A nanobody against a Clostridioides helix-turn-helix protein

The target is a helix-turn-helix domain protein from Clostridioides, possibly just one domain of it: MENIKDESVLKTLREALGLNQSELANILKMTPSAISKIEKNGKPLSDRISSQLSKEFGVREEWLKNKEGKMFADSSDDDLVAEIAANIINSDDKFMKNVIIAFNKLTEDQRNFLINFMKELDK

The binder is a nanobody of 119 residues, and it starts as: QVQLQESGGGLVQAGGSLRLSCAASGTTISDYPWGWYRQAPGKQREWVAGILRTGSTGYADFVKGRFTISRDNAKNTVFLQMNSLKPEDTAVYYCNRLGPLADGSSIPWGKGTQVTVSS

Co-folded model of the target and the binder:
Amino acid sequence: MENIKDESVLKTLREALGLNQSELANILKMTPSAISKIEKNGKPLSDRISSQLSKEFGVREEWLKNKEGKMFADSSDDDLVAEIAANIINSDDKFMKNVIIAFNKLTEDQRNFLINFMKELDK
Amino acid sequence: QVQLQESGGGLVQAGGSLRLSCAASGTTISDYPWGWYRQAPGKQREWVAGILRTGSTGYADFVKGRFTISRDNAKNTVFLQMNSLKPEDTAVYYCNRLGPLADGSSIPWGKGTQVTVSS
Repeated sequence: MENIKDESVLKTLREALGLNQSELANILKMTPSAISKIEKNGKPLSDRISSQLSKEFGVREEWLKNKEGKMFADSSDDDLVAEIAANIINSDDKFMKNVIIAFNKLTEDQRNFLINFMKELDK
Repeated sequence: QVQLQESGGGLVQAGGSLRLSCAASGTTISDYPWGWYRQAPGKQREWVAGILRTGSTGYADFVKGRFTISRDNAKNTVFLQMNSLKPEDTAVYYCNRLGPLADGSSIPWGKGTQVTVSS
């Protein structure tokens, strides 16, 4: 049985947002008593509330379930690469398409050479 | 690094209107919830309005329908339309993201924009 005060994910999130219960209730279109009840209940958040919080605030669902990792995520390099790749595919930018294809053909030794070369240019 | 620039304040008569702007750099405003806050002299900063990633909005009770928060994602700017202003709305107004950055740090507050409502 978990301690309500120690295990309230919603309270931790609310305090990180810098909001009191009434303010969070206003933005979520809930009552302050509903917020207070969830924070005191000690039960895991419902899937509906967890999904709503993740969607609306950008809170990581892994954090909402386990308090693991960062509460909020910045864009990862993988996300940035995926966005750039999608833009290149949807454009007429043949130069960048050819760059990607060429880099995909590099051997590991050729890749390492280019990495060192680019470091020399970044003086 | 995130930088915030508030503008649009000024001196206005009671009952008047102002539109505040918050230009952000170093972050994409549509990816995060944002808020407007205010601080009168000798008082602590208080939340005024918030806009969520989905576009949903919320307001402090004292707003009573007089203010509207919005954003323009193309300009990376958050706005606060303030109508029916009262002398008690006199304060420095600030914008900020709701919640810390992913590394746990806070976005530094900007200089704010002064709103002065005369009776």

Numbering is sequential along each chain, with no antibody scheme. Every structure and every change in binding we discuss is a computer prediction, and nothing is measured.

Let's look at the site. The target offers nonpolar side chains, among them A16, I27 and F57 in helices and L19 and F72 in loops, mixed with polar ones such as N26, E56 and D74. The nanobody's CDR2 lies along target residues 54 to 58, while its CDR1 and CDR3 reach F57, A16, F72 and D74. The framework joins in, with binder W47 against target L19, E23 and I27, and binder D61 hydrogen-bonded to target N26. A script chooses the replacements, and each candidate is built on the current lead, at first the starting design.

1. We begin with Y32R and L52I together. Binder Y32, in CDR1, hydrogen-bonds to target D74, and binder L52, in CDR2, rests against I27, E56 and F57. Versus the current lead, this candidate is probably a far weaker binder, so we set it aside. It has no reliable predicted placement on the target, and so no new contacts to read. Losing the aromatic ring or moving the leucine's branch closer to the backbone could each be responsible, and we cannot separate them.

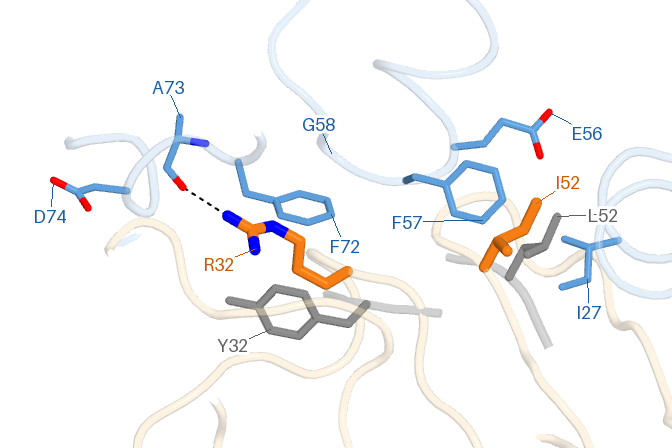
Y32R and L52I near target I27, E56, F57 and D74, with old side chains in gray, new ones in orange and target residues in blue. Throughout, dashed lines are the polar contacts of just the one model drawn; the text follows the consensus of the predictions, so the two can differ.

2. Next comes D31R, in CDR1, where the aspartate has no consistent contact with the target. The predicted affinity improves, and this candidate becomes the current lead. The arginine lies against target D78 and forms a salt bridge with it. A long, positive side chain plausibly suits this acidic stretch of the target, though one pose cannot tell us how much the bridge itself is worth.

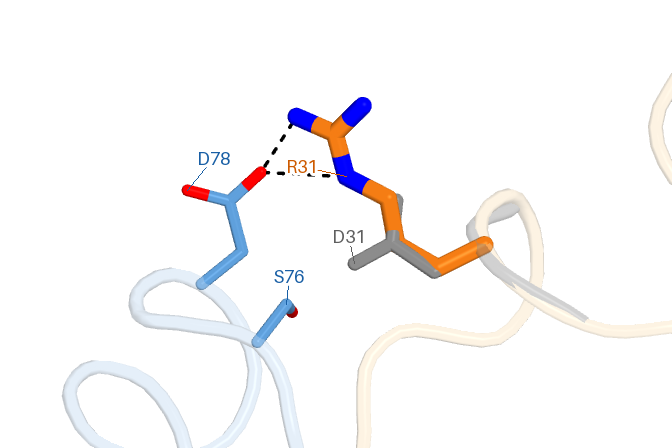
D31R beside target S76 and D78, with the old binder overlaid on the new pose.

3. Now take L52F, at the CDR2 leucine that touches target I27, E56 and F57. Binding is expected to decrease relative to the current lead, which stays in place. The phenylalanine touches the same residues, and binder S56 and L98 pick up contacts with target E56 and L19. However, binder R31 loses D78, and the backbone of binder T57 loses its hydrogen bond to K29. The larger ring may shift the nanobody at the expense of contacts farther away.

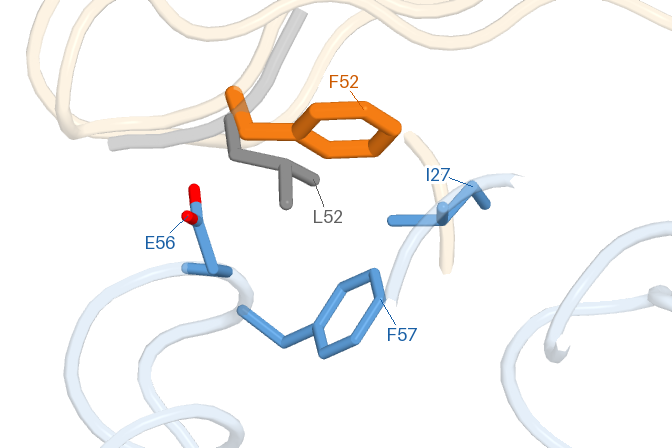
L52F with target I27, E56 and F57.

4. In CDR3 we try P100D, where the proline sits against target A16 and F72. With this replacement, the modelled complex weakens sharply, and we do not keep it. The aspartate only grazes F72, and binder R31 again lets go of D78. Proline offers a nonpolar ring and restrains the loop. Aspartate likely gives up both benefits while bringing a charge to a hydrophobic patch.

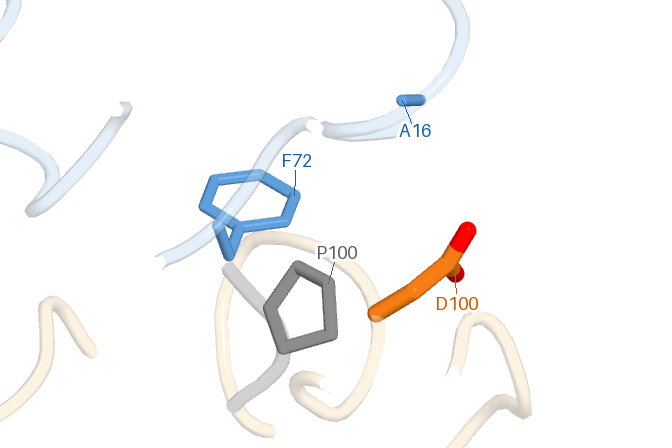
P100D with target A16 and F72.

5. We turn to R53N, in CDR2. The arginine hydrogen-bonds to the backbone of target S54 and lies along E56, F57 and G58, while its own backbone bonds to that of E56. The predicted direction for binding is steeply downward, so the current lead stands. Asparagine keeps the backbone bond and the contact with E56, but loses S54, F57 and G58. A short polar side chain seems to cover this surface poorly, and the backbone bond does not make up for it.

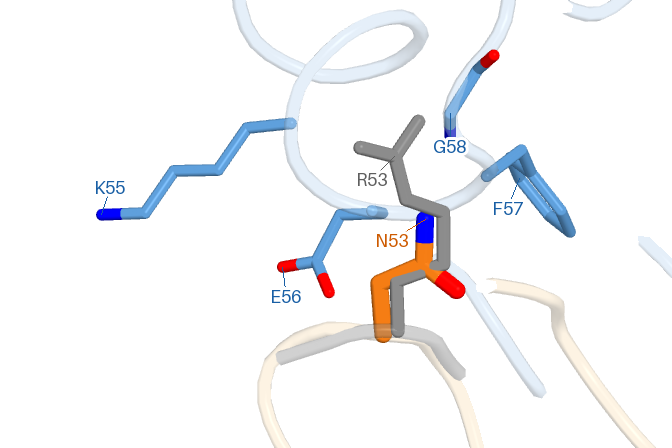
R53N near target K55, E56, F57 and G58, with the old binder overlaid on the new pose.

6. This candidate pairs R31G with R53S. Binder R31 makes the salt bridge to target D78, and binder R53 runs along S54 and E56 through G58. Against the current lead, the pair probably binds much more weakly, and it is dropped. The prediction settles on no dependable pose. Another short polar residue at 53 fits what we saw with asparagine, but glycine also removes a side chain at 31, so we cannot divide the blame.

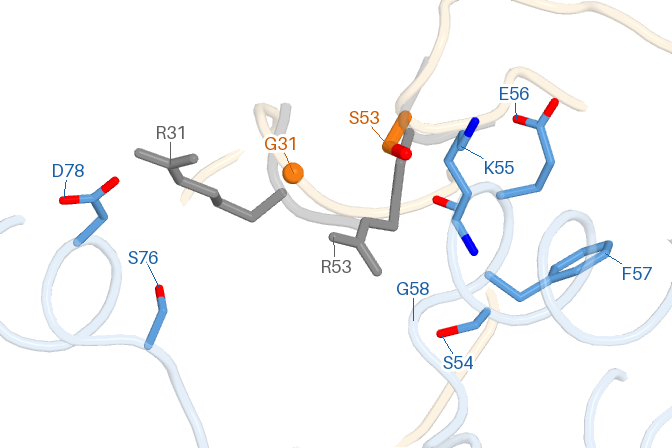
R31G and R53S near target S54 through G58, S76 and D78, with the candidate overlaid on the earlier design's pose.

7. Consider G99M, in CDR3, where the glycine just brushes target A16 and L17. The computed affinity declines, and glycine stays. Methionine does reach target F72, but its neighbor, binder P100, comes away from A16. The added bulk may displace the loop, or the loop may need a backbone shape that glycine adopts more easily.

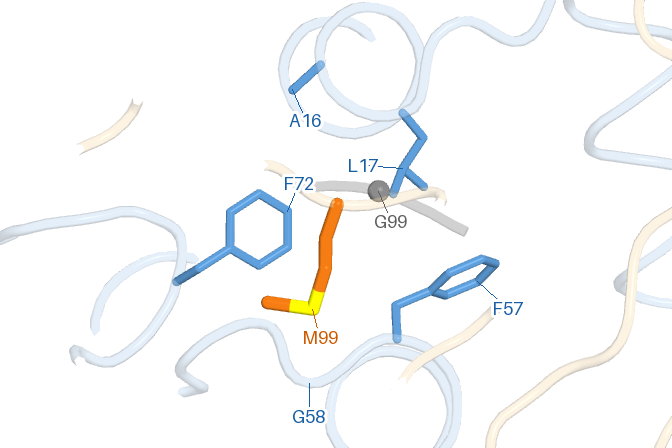
G99M among target A16, L17, F57 and F72.

8. Here we combine R53I in CDR2 with A102S in CDR3. Binder R53 contacts target S54 and E56 through G58, and binder A102 touches D74. Binding is expected to increase, and both replacements go forward in the current lead. Isoleucine keeps the backbone bond to E56 and lies against E56 and F57, while serine touches F72 and hydrogen-bonds to D74. Nonpolar cover for F57 and a hydroxyl for an aspartate both make chemical sense, but neither is tested alone. We can say that this design does not need a positive charge at 53.

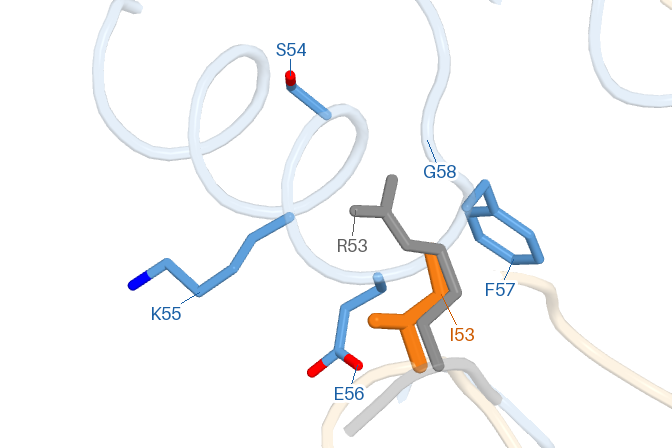
R53I alongside target S54, K55, E56, F57 and G58.

9. Then we have G26A with I53V. Binder G26, in CDR1, is in only faint contact with target D79, A82, E83 and A86. Binder I53 touches E56 and F57 and shares a backbone bond with E56. With these two replacements, the predicted complex weakens, and neither is kept. Alanine meets E83, and the backbones of binder V53 and T54 bond to E56, but valine does not reach F57. That loss echoes the asparagine result, although the alanine may also contribute.

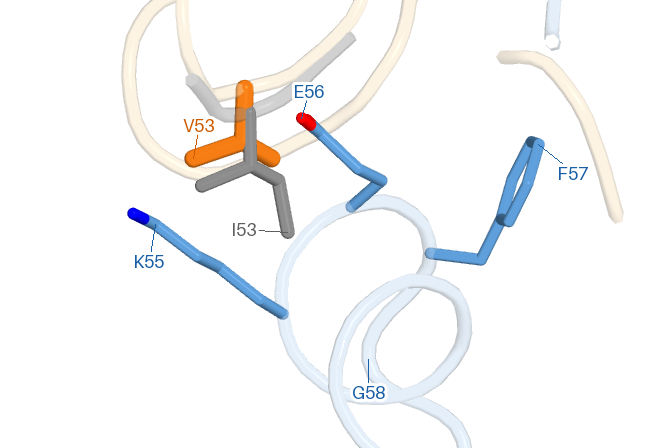
I53V alongside target K55, E56, F57 and G58.

10. Our next replacement is Y59G, in CDR2, where the tyrosine bonds to target N26 through its backbone. Predicted binding shows no clear movement either way, and the current lead is unchanged. Glycine makes the same bond, which presumably explains why the ring can go. Binder D61 loses its own hydrogen bond to N26, at no evident cost.

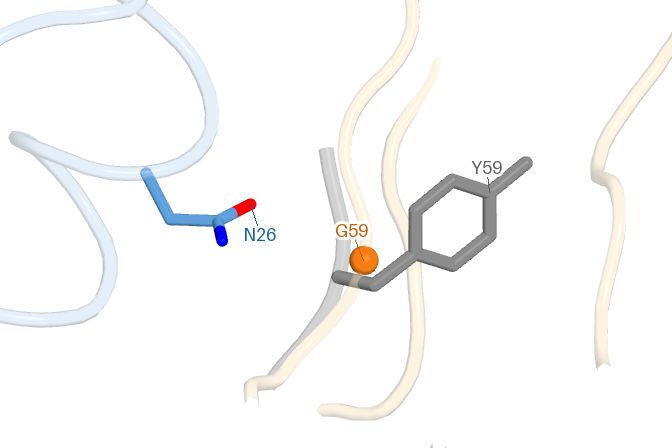
Y59G beside target N26.

11. Still in CDR2, we try S56R, at a binder serine that only skims target E56. This candidate is probably about as good a binder as the current lead, and the serine stays. Arginine lies against E56 and forms a salt bridge, and binder T28 gains a hydrogen bond to the backbone of target D78. The extra contacts bring no clear gain, perhaps because the bridge only repays the cost of ordering a flexible side chain and stripping away water.

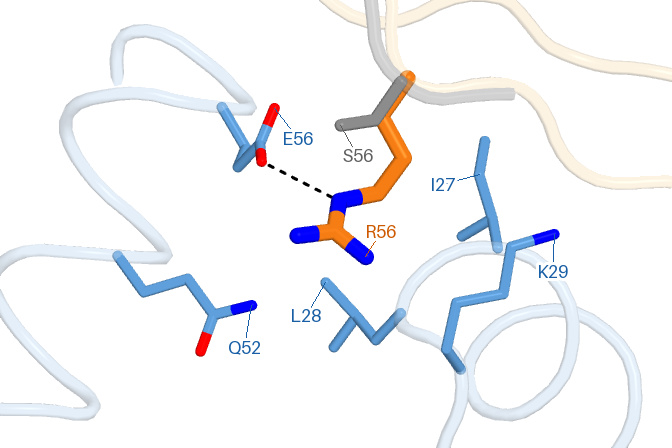
S56R near target I27, K29, Q52 and E56.

12. Now R31D restores the starting residue in CDR1. In the current lead, the arginine touches target S76 and D78, with a hydrogen bond to the first and a salt bridge to the second. The predicted affinity holds about steady, and we continue with arginine. Aspartate still bonds to S76, although it puts a negative charge close to D78. So the earlier advantage of arginine appears to depend on the rest of the binder, and the salt bridge is dispensable here.

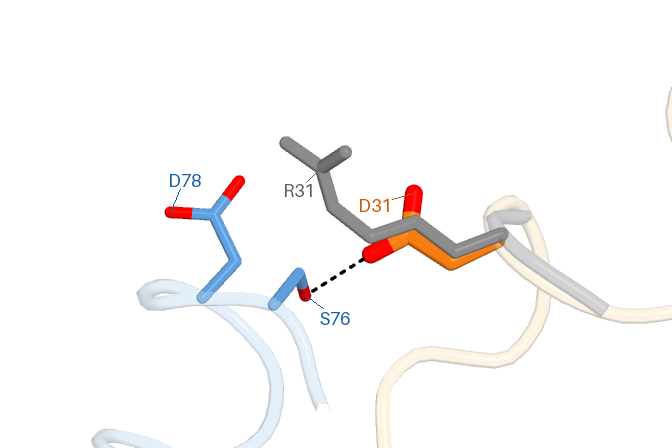
R31D beside target S76 and D78.

13. We stay in CDR1 for Y32L with P33G. Binder Y32 now lies against target D79 and hydrogen-bonds to it, while binder P33 rests on F57. Binding is expected to fall far below that of the current lead, and the pair is discarded. No trustworthy pose emerges. Leucine cannot make the tyrosine's hydrogen bond, and glycine removes the proline's ring and loosens the backbone. Either or both could account for the loss.

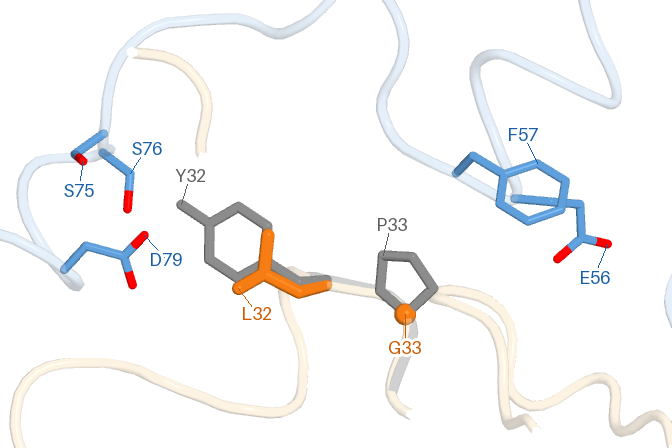
Y32L and P33G near target F57, S76 and D79, with the candidate overlaid on the earlier design's pose.

14. This time we make P33F alone, at the same proline that rests on target F57. The modelled complex weakens greatly, so proline remains. Phenylalanine reaches L17 and I27 as well as F57, and binder Y37 and L98 gain contacts around target A16 and L17. Meanwhile binder L52 loses F57, T57 loses its bond to K29, and P100 loses A16. The big ring seems to rearrange the interface. Together with the glycine candidate, this suggests the position prefers something compact and rigid.

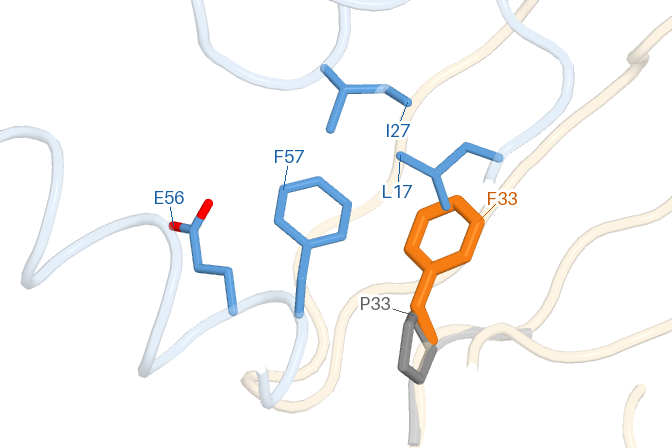
P33F among target L17, I27, E56 and F57.

15. We return to CDR2 with Y59D, replacing the tyrosine whose backbone bonds to target N26. The forecast for binding is essentially flat, and we keep the current lead. Aspartate preserves that bond, just as glycine does. With three very different residues faring alike, the backbone is probably what counts here.

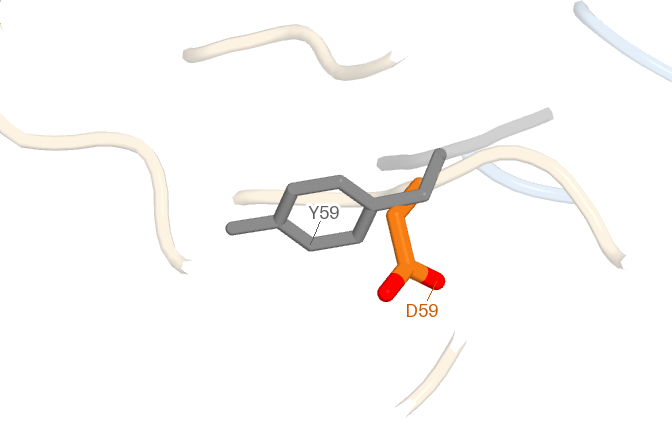
Y59D, with no target residue close enough to be drawn.

16. Now we try L52S, at the CDR2 leucine lying against target I27, E56 and F57. This candidate is probably the stronger binder, and it becomes the current lead. Serine gives up I27 and F57 but touches E56 and hydrogen-bonds to it. Binder S56 gains a bond to the backbone of target I27, while binder D61 loses its bond to N26. A small polar residue may let CDR2 settle more closely, which would fit the poorer results with phenylalanine and, less directly, with isoleucine in its paired candidate.

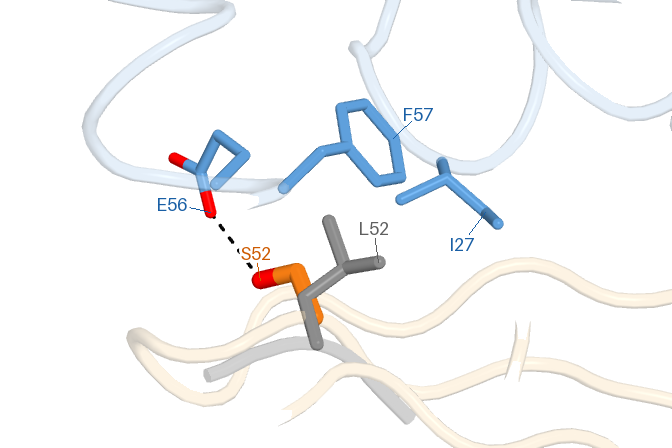
L52S with target I27, E56 and F57.

That gives us the best design overall, carrying D31R, L52S, R53I and A102S: QVQLQESGGGLVQAGGSLRLSCAASGTTISRYPWGWYRQAPGKQREWVAGISITGSTGYADFVKGRFTISRDNAKNTVFLQMNSLKPEDTAVYYCNRLGPLSDGSSIPWGKGTQVTVSS

It is predicted to bind far better than the start, and its modelled interface is confident. In this pose, binder T28 and Y32 hydrogen-bond to target D79, and binder R31 bonds to S76. Neither the salt bridge to D78 nor the contacts of binder S102 persist as steady features.

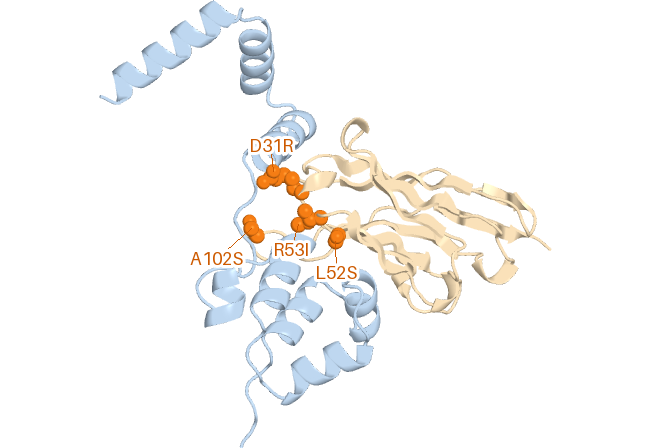
The whole final complex, with the target in pale blue, the binder in pale orange and the side chains that differ from the start as orange spheres.

So what does this target want? The predictions favor compact nonpolar contacts, with binder P33 and I53 against target F57, and binder P100 against A16 and F72, next to a glycine at 99. They favor small hydrogen-bonding side chains around target E56, with serine at binder 52 the clearest case and T54 bonding beside it. Tyrosine at 32 looks worth keeping, though it is only ever replaced in pairs, and framework W47 covers L19 and I27 but goes untested. Binder 59 works through its backbone and tolerates varied side chains. Arginine at 31 helps in one setting only, and a salt bridge from 56 adds no clear benefit. The predictions argue against bulky side chains at 33, 52 and 99, short polar ones at 53, and aspartate at 100, and against any new contact that pulls the nanobody's other loops away from the target.